# Shaping a nanobody against a sigma-70 factor

The target is an RNA polymerase sigma-70 factor from Bacteroidota, or possibly one domain of it.

Target sequence: MYSQSPEALQQEKDLICLLKEGDERAFEKLYRLYSIRVLKKLLRFVKDEDVAVELLQDIFLKLWEKRETLDAEQSLRPFLFRIAENKITDLFRRAAYDRKLLEHLVSVSTEVCYDTEDTINLKDGESILKQAINALPPQRQKIFILCKIEGKSYEEVGALLGISAGTVNDHMVKAGRAVKKYFNTTDLALLTLMMASVPHIFKS

Starting nanobody: EVQLVESGGGLVQAGGSLGLSCSASGLTVRNYMMGWYRQAPGKQREFVARIFLSIIIYYADTVKGRFTISRDNAKNTVYLQMNSLKPEDTAVYYCSSKSASGKYYWGQGTLVTVSS

Predicted starting complex, target first:
Amino acid sequence: MYSQSPEALQQEKDLICLLKEGDERAFEKLYRLYSIRVLKKLLRFVKDEDVAVELLQDIFLKLWEKRETLDAEQSLRPFLFRIAENKITDLFRRAAYDRKLLEHLVSVSTEVCYDTEDTINLKDGESILKQAINALPPQRQKIFILCKIEGKSYEEVGALLGISAGTVNDHMVKAGRAVKKYFNTTDLALLTLMMASVPHIFKS
Amino acid sequence: EVQLVESGGGLVQAGGSLGLSCSASGLTVRNYMMGWYRQAPGKQREFVARIFLSIIIYYADTVKGRFTISRDNAKNTVYLQMNSLKPEDTAVYYCSSKSASGKYYWGQGTLVTVSS
């Protein structure tokens, strides 16, 4: 068991109180505090990153729906992780897995929580992603931005830069690998979430 | 009864822009995961964009940077602004809502045709 600083505990209590009143900024702050840890749990069981992100969104939609029932004196973490475990169990039940084996796998997958991991949030991930992109070689950085941020196809980017779509693809593979190196294995959830929201992060 | 009514579809030249809207009744868009999906002839319906509150805004890779989802809670309406349109964007566009239970509601769709 670990403990948060007194300041962190009071901040979360205040946010939960505001959330219960329908405060959308409190929801945003709680989402940024917890989304990465919840997504890490989902990704241990769900290999498809798009499915994992959808489950993450469903969990926070449930948080919003149940906001008035929350106890501000209790950490939100057990509540969110219980919903995540239920969603994982439901997903695998529909996949016709042995229910006893599935429930066992879910229970054994409890993450070990360190203070360092608990302090990583969506804001830190945005900064790391920007640093990773800035570290790319200039042409690769431009290709990555055109494809991932501006949403251009490989053919469009090839035409713009005078290179083949195959060459664009080679750059995107290398860019993806280089960006992943800025995120260790425990930060893959962070990278996945950041990449799903890249256009939003880079727009005002 | 929940109803989602799309409007704004039509014919547009490649490179052009088109704005779609989705008027909702029987639900409050603020409390639902609202989104846009599209279905081209002979293809499966695919995700385009979704929005929930101010923080959960997500796009399919094929539309990132060109499409923008937004909402107007006072009008109970969701929008999809589509810029730099391509022939590949030709599809019937459906507004969606998703409850916390996972139940989807769908509009009837609006056709967008992008000519080359």

The site is mostly helical, with the target's hydrophobic F27, Y31, L61 and W64 lying among polar Q57 and acidic E24, D50, E54 and D58. Numbering is sequential along each chain, with no antibody scheme applied. All structures and changes in binding here come from computation, not measurement.

Each candidate is built on and compared with the current lead, initially the starting nanobody.

## 1. M33T

What happens when a CDR1 methionine becomes threonine?

Prediction: M33T is computed to be unfavorable. Methionine rests against target Q57, whereas threonine only grazes target L61, probably lacking the reach to replace it.

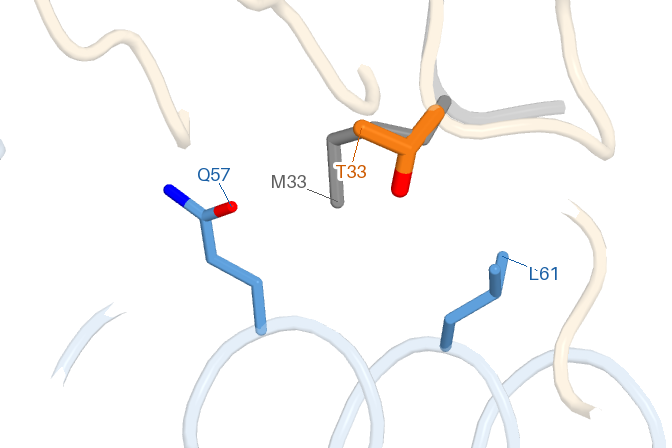
M33T beside target Q57 and L61, with the old side chain gray, the new one orange and target residues blue. The close-ups each come from a single predicted structure, whose polar contacts are dashed; a bond that most other predictions lack is treated as absent in the text.

## 2. K98T

How does threonine fare in place of a CDR3 lysine?

Prediction: K98T is predicted to weaken binding greatly. The salt bridge to target D58 disappears, leaving a glancing contact with target L61. This acidic patch appears to need a positive partner.

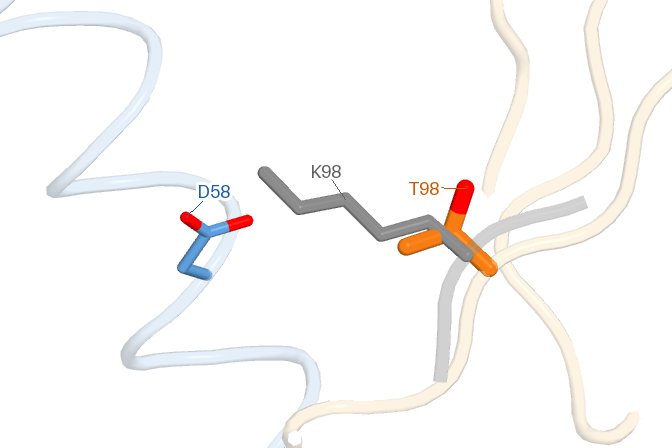
K98T beside target D58.

## 3. I55V

Does trimming one carbon from this CDR2 isoleucine matter?

Prediction: With I55V, predicted binding is essentially unchanged, and isoleucine stays. Both side chains lie against target F27, E28 and Y31, which may explain the tie.

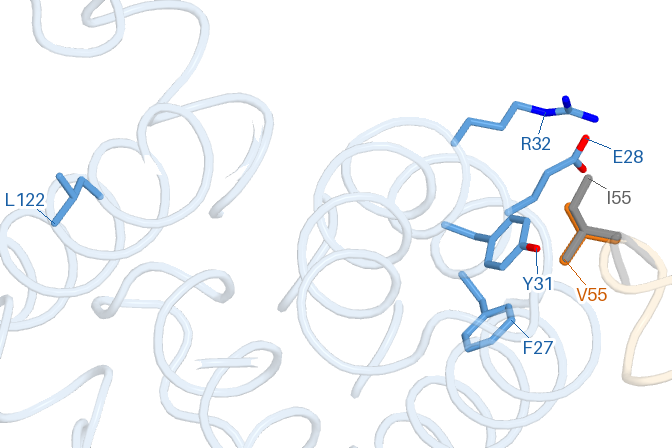
I55V with target F27, E28, Y31 and R32.

## 4. L53Y

What if a CDR2 leucine becomes tyrosine?

Prediction: L53Y gives a far poorer predicted binder. Tyrosine meets target E24, F27 and W64, as leucine does. Despite some gains elsewhere, binder I55 loses target F27, and binder Y58 loses its hydrogen bond to target Y31 and its packing against Q57. Accommodating tyrosine may disturb the loop.

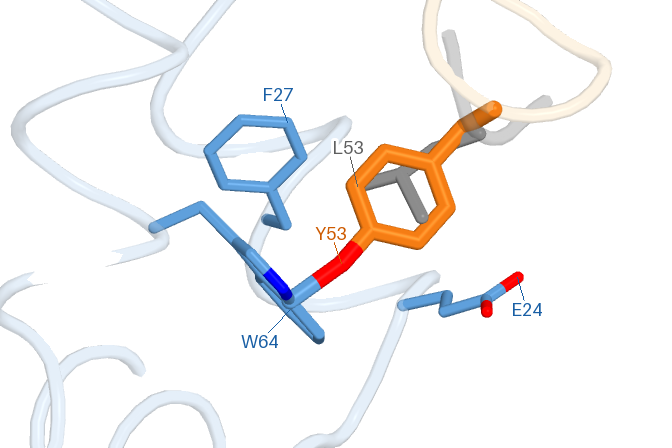
L53Y with target E24, F27 and W64.

## 5. R30K, N31F, I56G

How do two CDR1 substitutions combine with a glycine in CDR2?

Prediction: Together, R30K, N31F and I56G are far inferior by the score. Lysine still touches target E24 but lacks arginine's salt bridge to it and its contacts with target G22 and W64. Phenylalanine trades a hydrogen bond to target W64 for packing against W64 and E24. Glycine gives up target F27 and Y31 and scarcely reaches Q57. The binder also shifts, and no single substitution can be blamed.

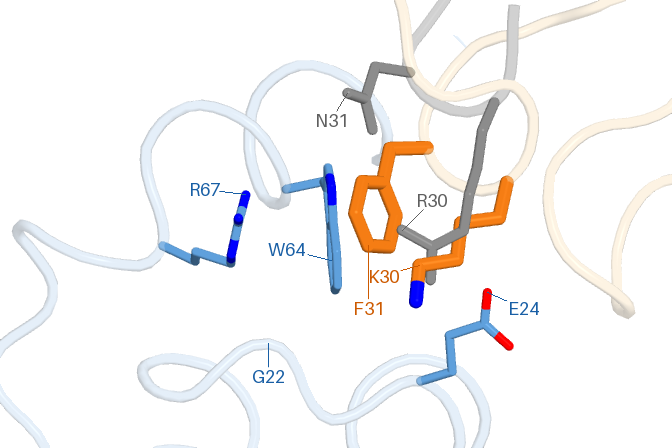
R30K and N31F with target G22, E24, W64 and R67.

## 6. M33Q

Is glutamine, similar in length, equivalent to methionine?

Prediction: M33Q reduces predicted binding. Packing against target Q57 fades to a light touch on Q57 and L61, and binder I56 also loses Q57. Length alone seems insufficient; a nonpolar surface may matter too.

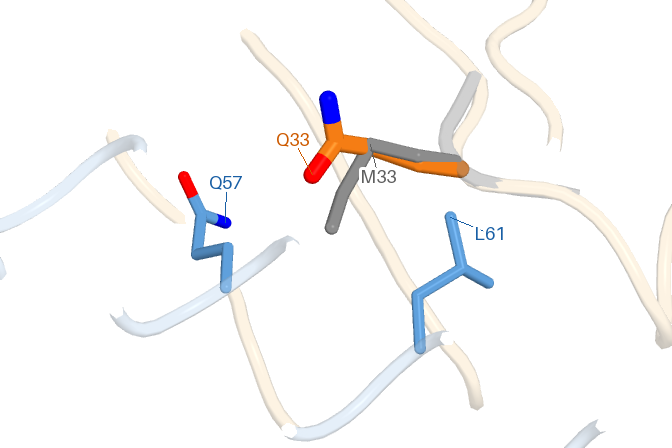
M33Q with target Q57 and L61.

## 7. M33P

What does proline do at the same position?

Prediction: M33P is computed to be strongly unfavorable. Proline sits against target L61 instead of Q57, while binder I55 loses target F27 and Y31 and binder I56 loses Q57. Its constrained backbone may unsettle the neighboring loop.

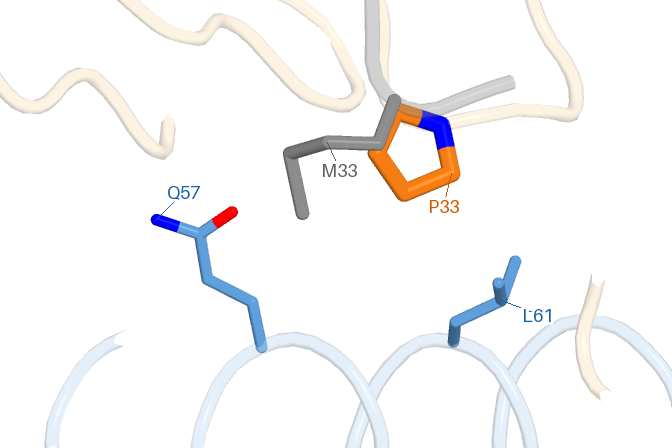
M33P with target Q57 and L61.

## 8. I56L

Does the branch point of this CDR2 side chain matter?

Prediction: I56L is about level by the score and is not adopted. Leucine keeps target F27 and Y31 but drops Q57, suggesting some freedom in hydrophobic shape here.

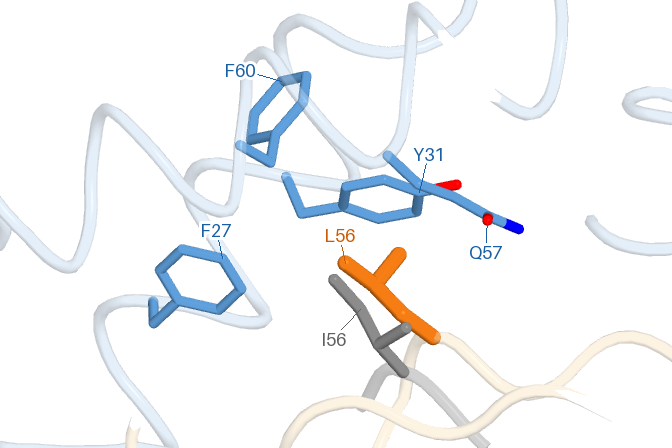
I56L with target F27, Y31, Q57 and F60.

## 9. A100H

What follows when a CDR3 alanine becomes histidine?

Prediction: A100H is predicted to weaken binding. Histidine retains target L61, K62 and E65 and adds a hydrogen bond to E65, but binder Y58 loses contacts with target Y31, L193 and A196. The distant losses may outweigh the local gain.

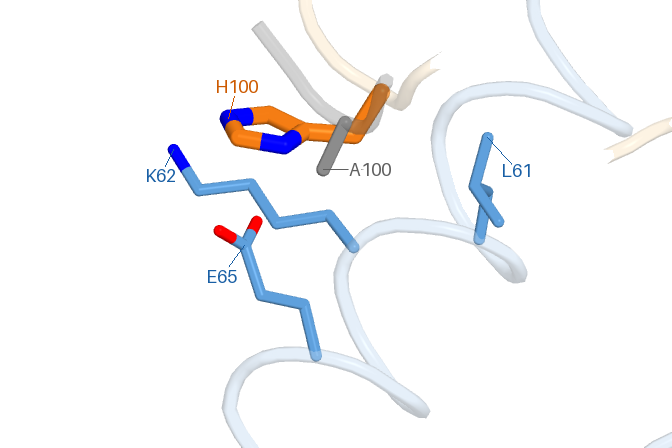
A100H with target L61, K62 and E65.

## 10. I55F

How does an aromatic ring fare at binder position 55?

Prediction: I55F improves predicted binding, and this candidate becomes the current lead. The target partners remain F27, E28 and Y31, but a ring plausibly covers the aromatic pair more fully. Meanwhile, binder Y58 exchanges target Y31 and Q57 for D50, and binder I56 loses target F27.

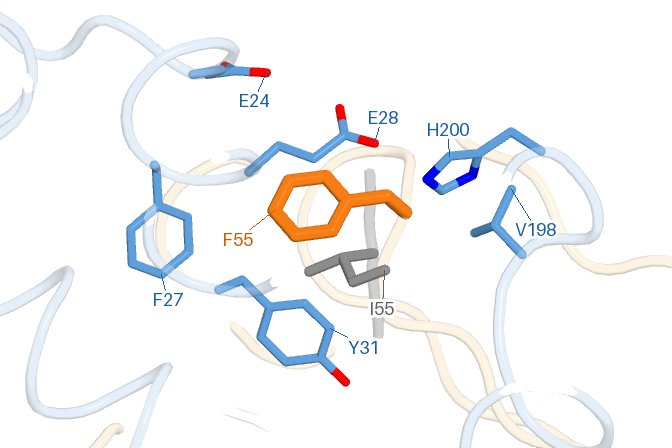
I55F with target F27, E28 and Y31, the old binder laid onto the new pose.

## 11. N31D, F55V, Y58K

What comes of two new charges in CDR1 and CDR2, plus valine at 55?

Prediction: N31D, F55V and Y58K yield a poorer predicted binder. Aspartate preserves the hydrogen bond to target W64, and valine keeps the ring's partners. Lysine replaces a hydrogen bond to target D50 with a salt bridge but loses target A196. Removing the ring probably contributes, since valine only matches isoleucine in candidate 3.

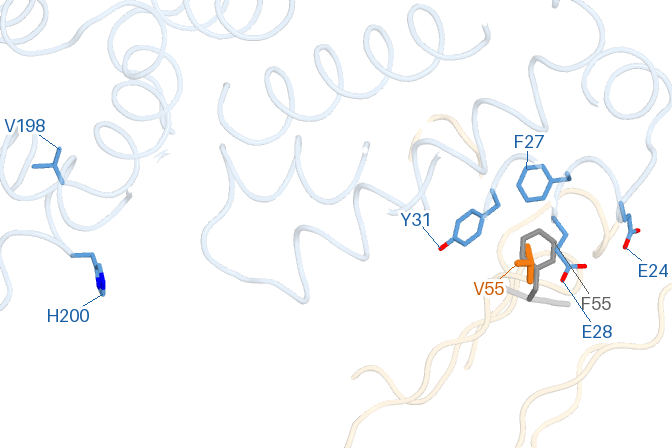
F55V with target F27, E28 and Y31.

## 12. Y32T, I56E, Y58H

And threonine in CDR1, with glutamate and histidine in CDR2?

Prediction: The combination of Y32T, I56E and Y58H is inferior by the score. Position 32 merely brushes target L61 either way. Glutamate hydrogen-bonds to target Y31 but loses Q57, while histidine maintains none of tyrosine's contacts with target D50, V53 and A196. The pose moves; lost CDR2 packing is a plausible cause, though not an isolated one.

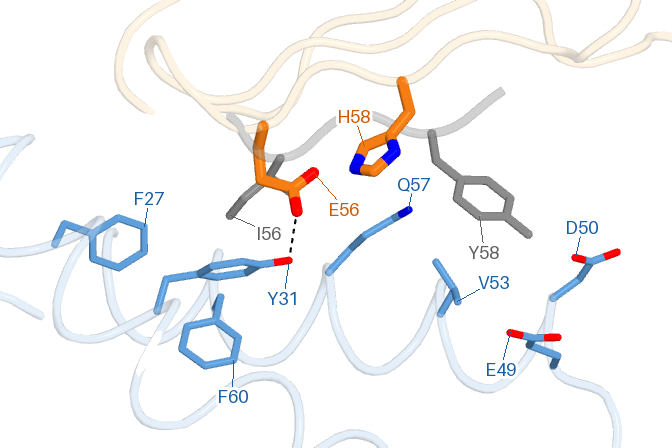
I56E and Y58H with target Y31, D50, V53 and Q57.

## 13. L53F

What about phenylalanine at binder position 53?

Prediction: L53F is computed to be favorable and joins I55F in the current lead. Like leucine, it contacts target E24, F27 and W64, and binder I56 regains F27. The contrast with tyrosine could reflect a poorly accommodated hydroxyl, although the two are tested on different leads.

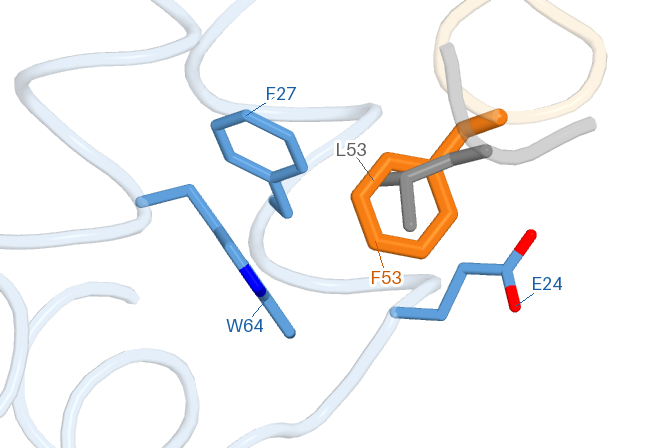
L53F with target E24, F27 and W64.

## 14. N31D

What does this CDR1 aspartate do alone?

Prediction: N31D leaves predicted binding about the same, so asparagine stays. Either residue hydrogen-bonds to target W64, and the added charge seems to matter little.

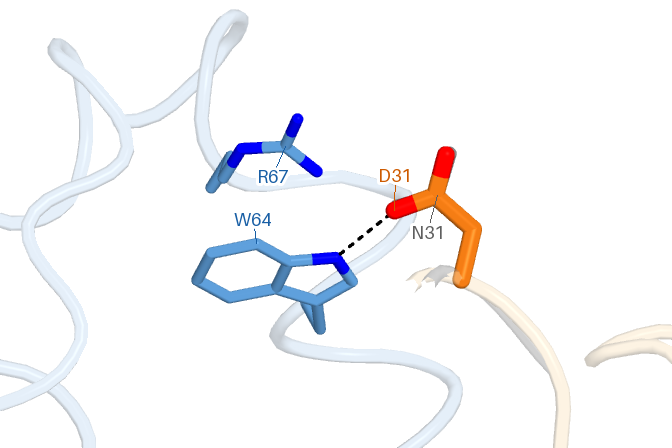
N31D with target W64 and R67, the old binder laid onto the new pose.

## 15. M33I, I56M, Y58Q

How do isoleucine, methionine and glutamine fare together across CDR1 and CDR2?

Prediction: M33I, I56M and Y58Q are predicted to strengthen binding, and all enter the current lead. Isoleucine keeps target Q57 and adds L61. Methionine retains target F27, Y31 and Q57, reaches F60 and makes a backbone hydrogen bond to Q57. Glutamine stays against target V53 and bonds to the backbone of D50, tyrosine's former partner.

Elsewhere, binder R50 trades a hydrogen bond to target Q57 for a salt bridge to E54, and binder Y59 pairs its backbone with that of target A196, though binder D61 approaches the like-charged target D50. Fuller packing may explain the gain, but credit belongs to the set.

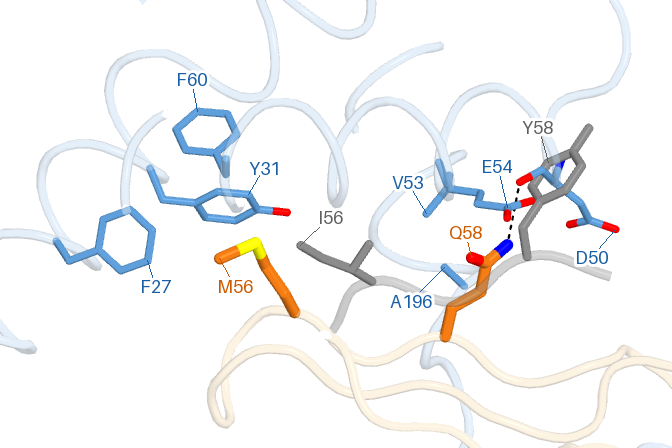
I56M and Y58Q with target F27, Y31, D50, V53 and F60.

## 16. F52Y

What does a hydroxyl on this CDR2 ring change?

Prediction: With F52Y, predicted binding is reduced. The ring holds target F27 and L61 but loses W64, perhaps because a polar group fits awkwardly in this hydrophobic patch.

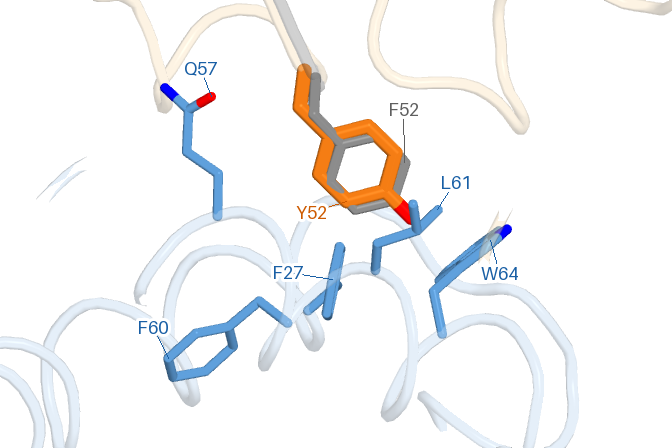
F52Y with target F27, L61 and W64.

## 17. F53G

What if binder position 53 has no side chain?

Prediction: F53G is roughly equal by the score, and phenylalanine stays. Steady contact with target E24, F27 and W64 vanishes here, while binder framework residue R71 gains a salt bridge to E24. That may compensate, but the contacts do not fully explain the tie.

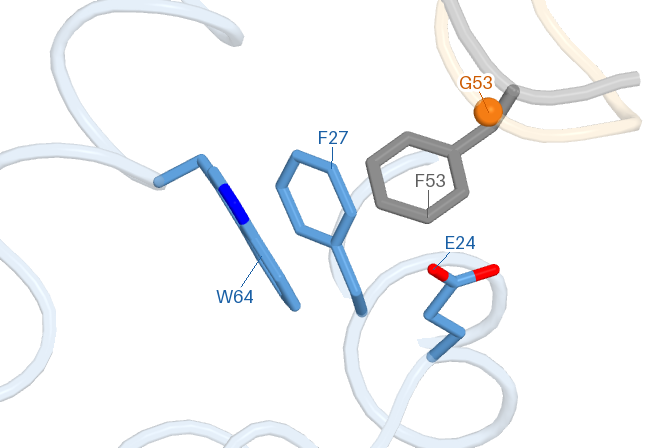
F53G with target E24, F27 and W64.

## The resulting design

Candidate 15 is the best overall, carrying M33I, L53F, I55F, I56M and Y58Q. It is a far better predicted binder than the start, with a confidently modelled interface.

Final sequence: EVQLVESGGGLVQAGGSLGLSCSASGLTVRNYIMGWYRQAPGKQREFVARIFFSFMIQYADTVKGRFTISRDNAKNTVYLQMNSLKPEDTAVYYCSSKSASGKYYWGQGTLVTVSS

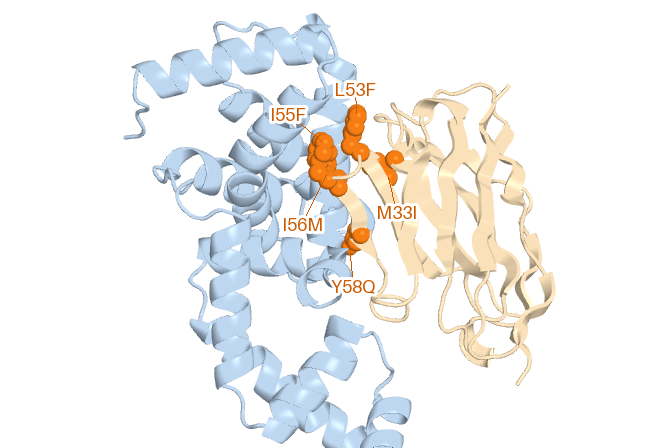
The whole final complex, with the target pale blue, the binder pale orange and side chains that differ from the start as orange spheres.

## What does this target want?

The predictions favor a hydrophobic CDR2 over target F27, Y31, L61 and W64, with phenylalanine at binder positions 52 and 55 and a sizeable nonpolar residue at 56. Binder position 53 accepts phenylalanine or glycine, so its ring appears dispensable. Position 33 seems to need a nonpolar side chain reaching target Q57. Binder I33, M56 and Q58 are supported only as a group.

Around this core, the models favor positive charges facing target acids, most clearly binder K98 against D58. Binder R30 and R50 similarly pair with target E24 and E54, though neither is tested alone. Either asparagine or aspartate at binder position 31 supplies the hydrogen bond to target W64.

On the binder, the predictions argue against tyrosine at 52 or 53, threonine, glutamine or proline at 33, histidine at 100, and exchanging the charge at 98 for threonine.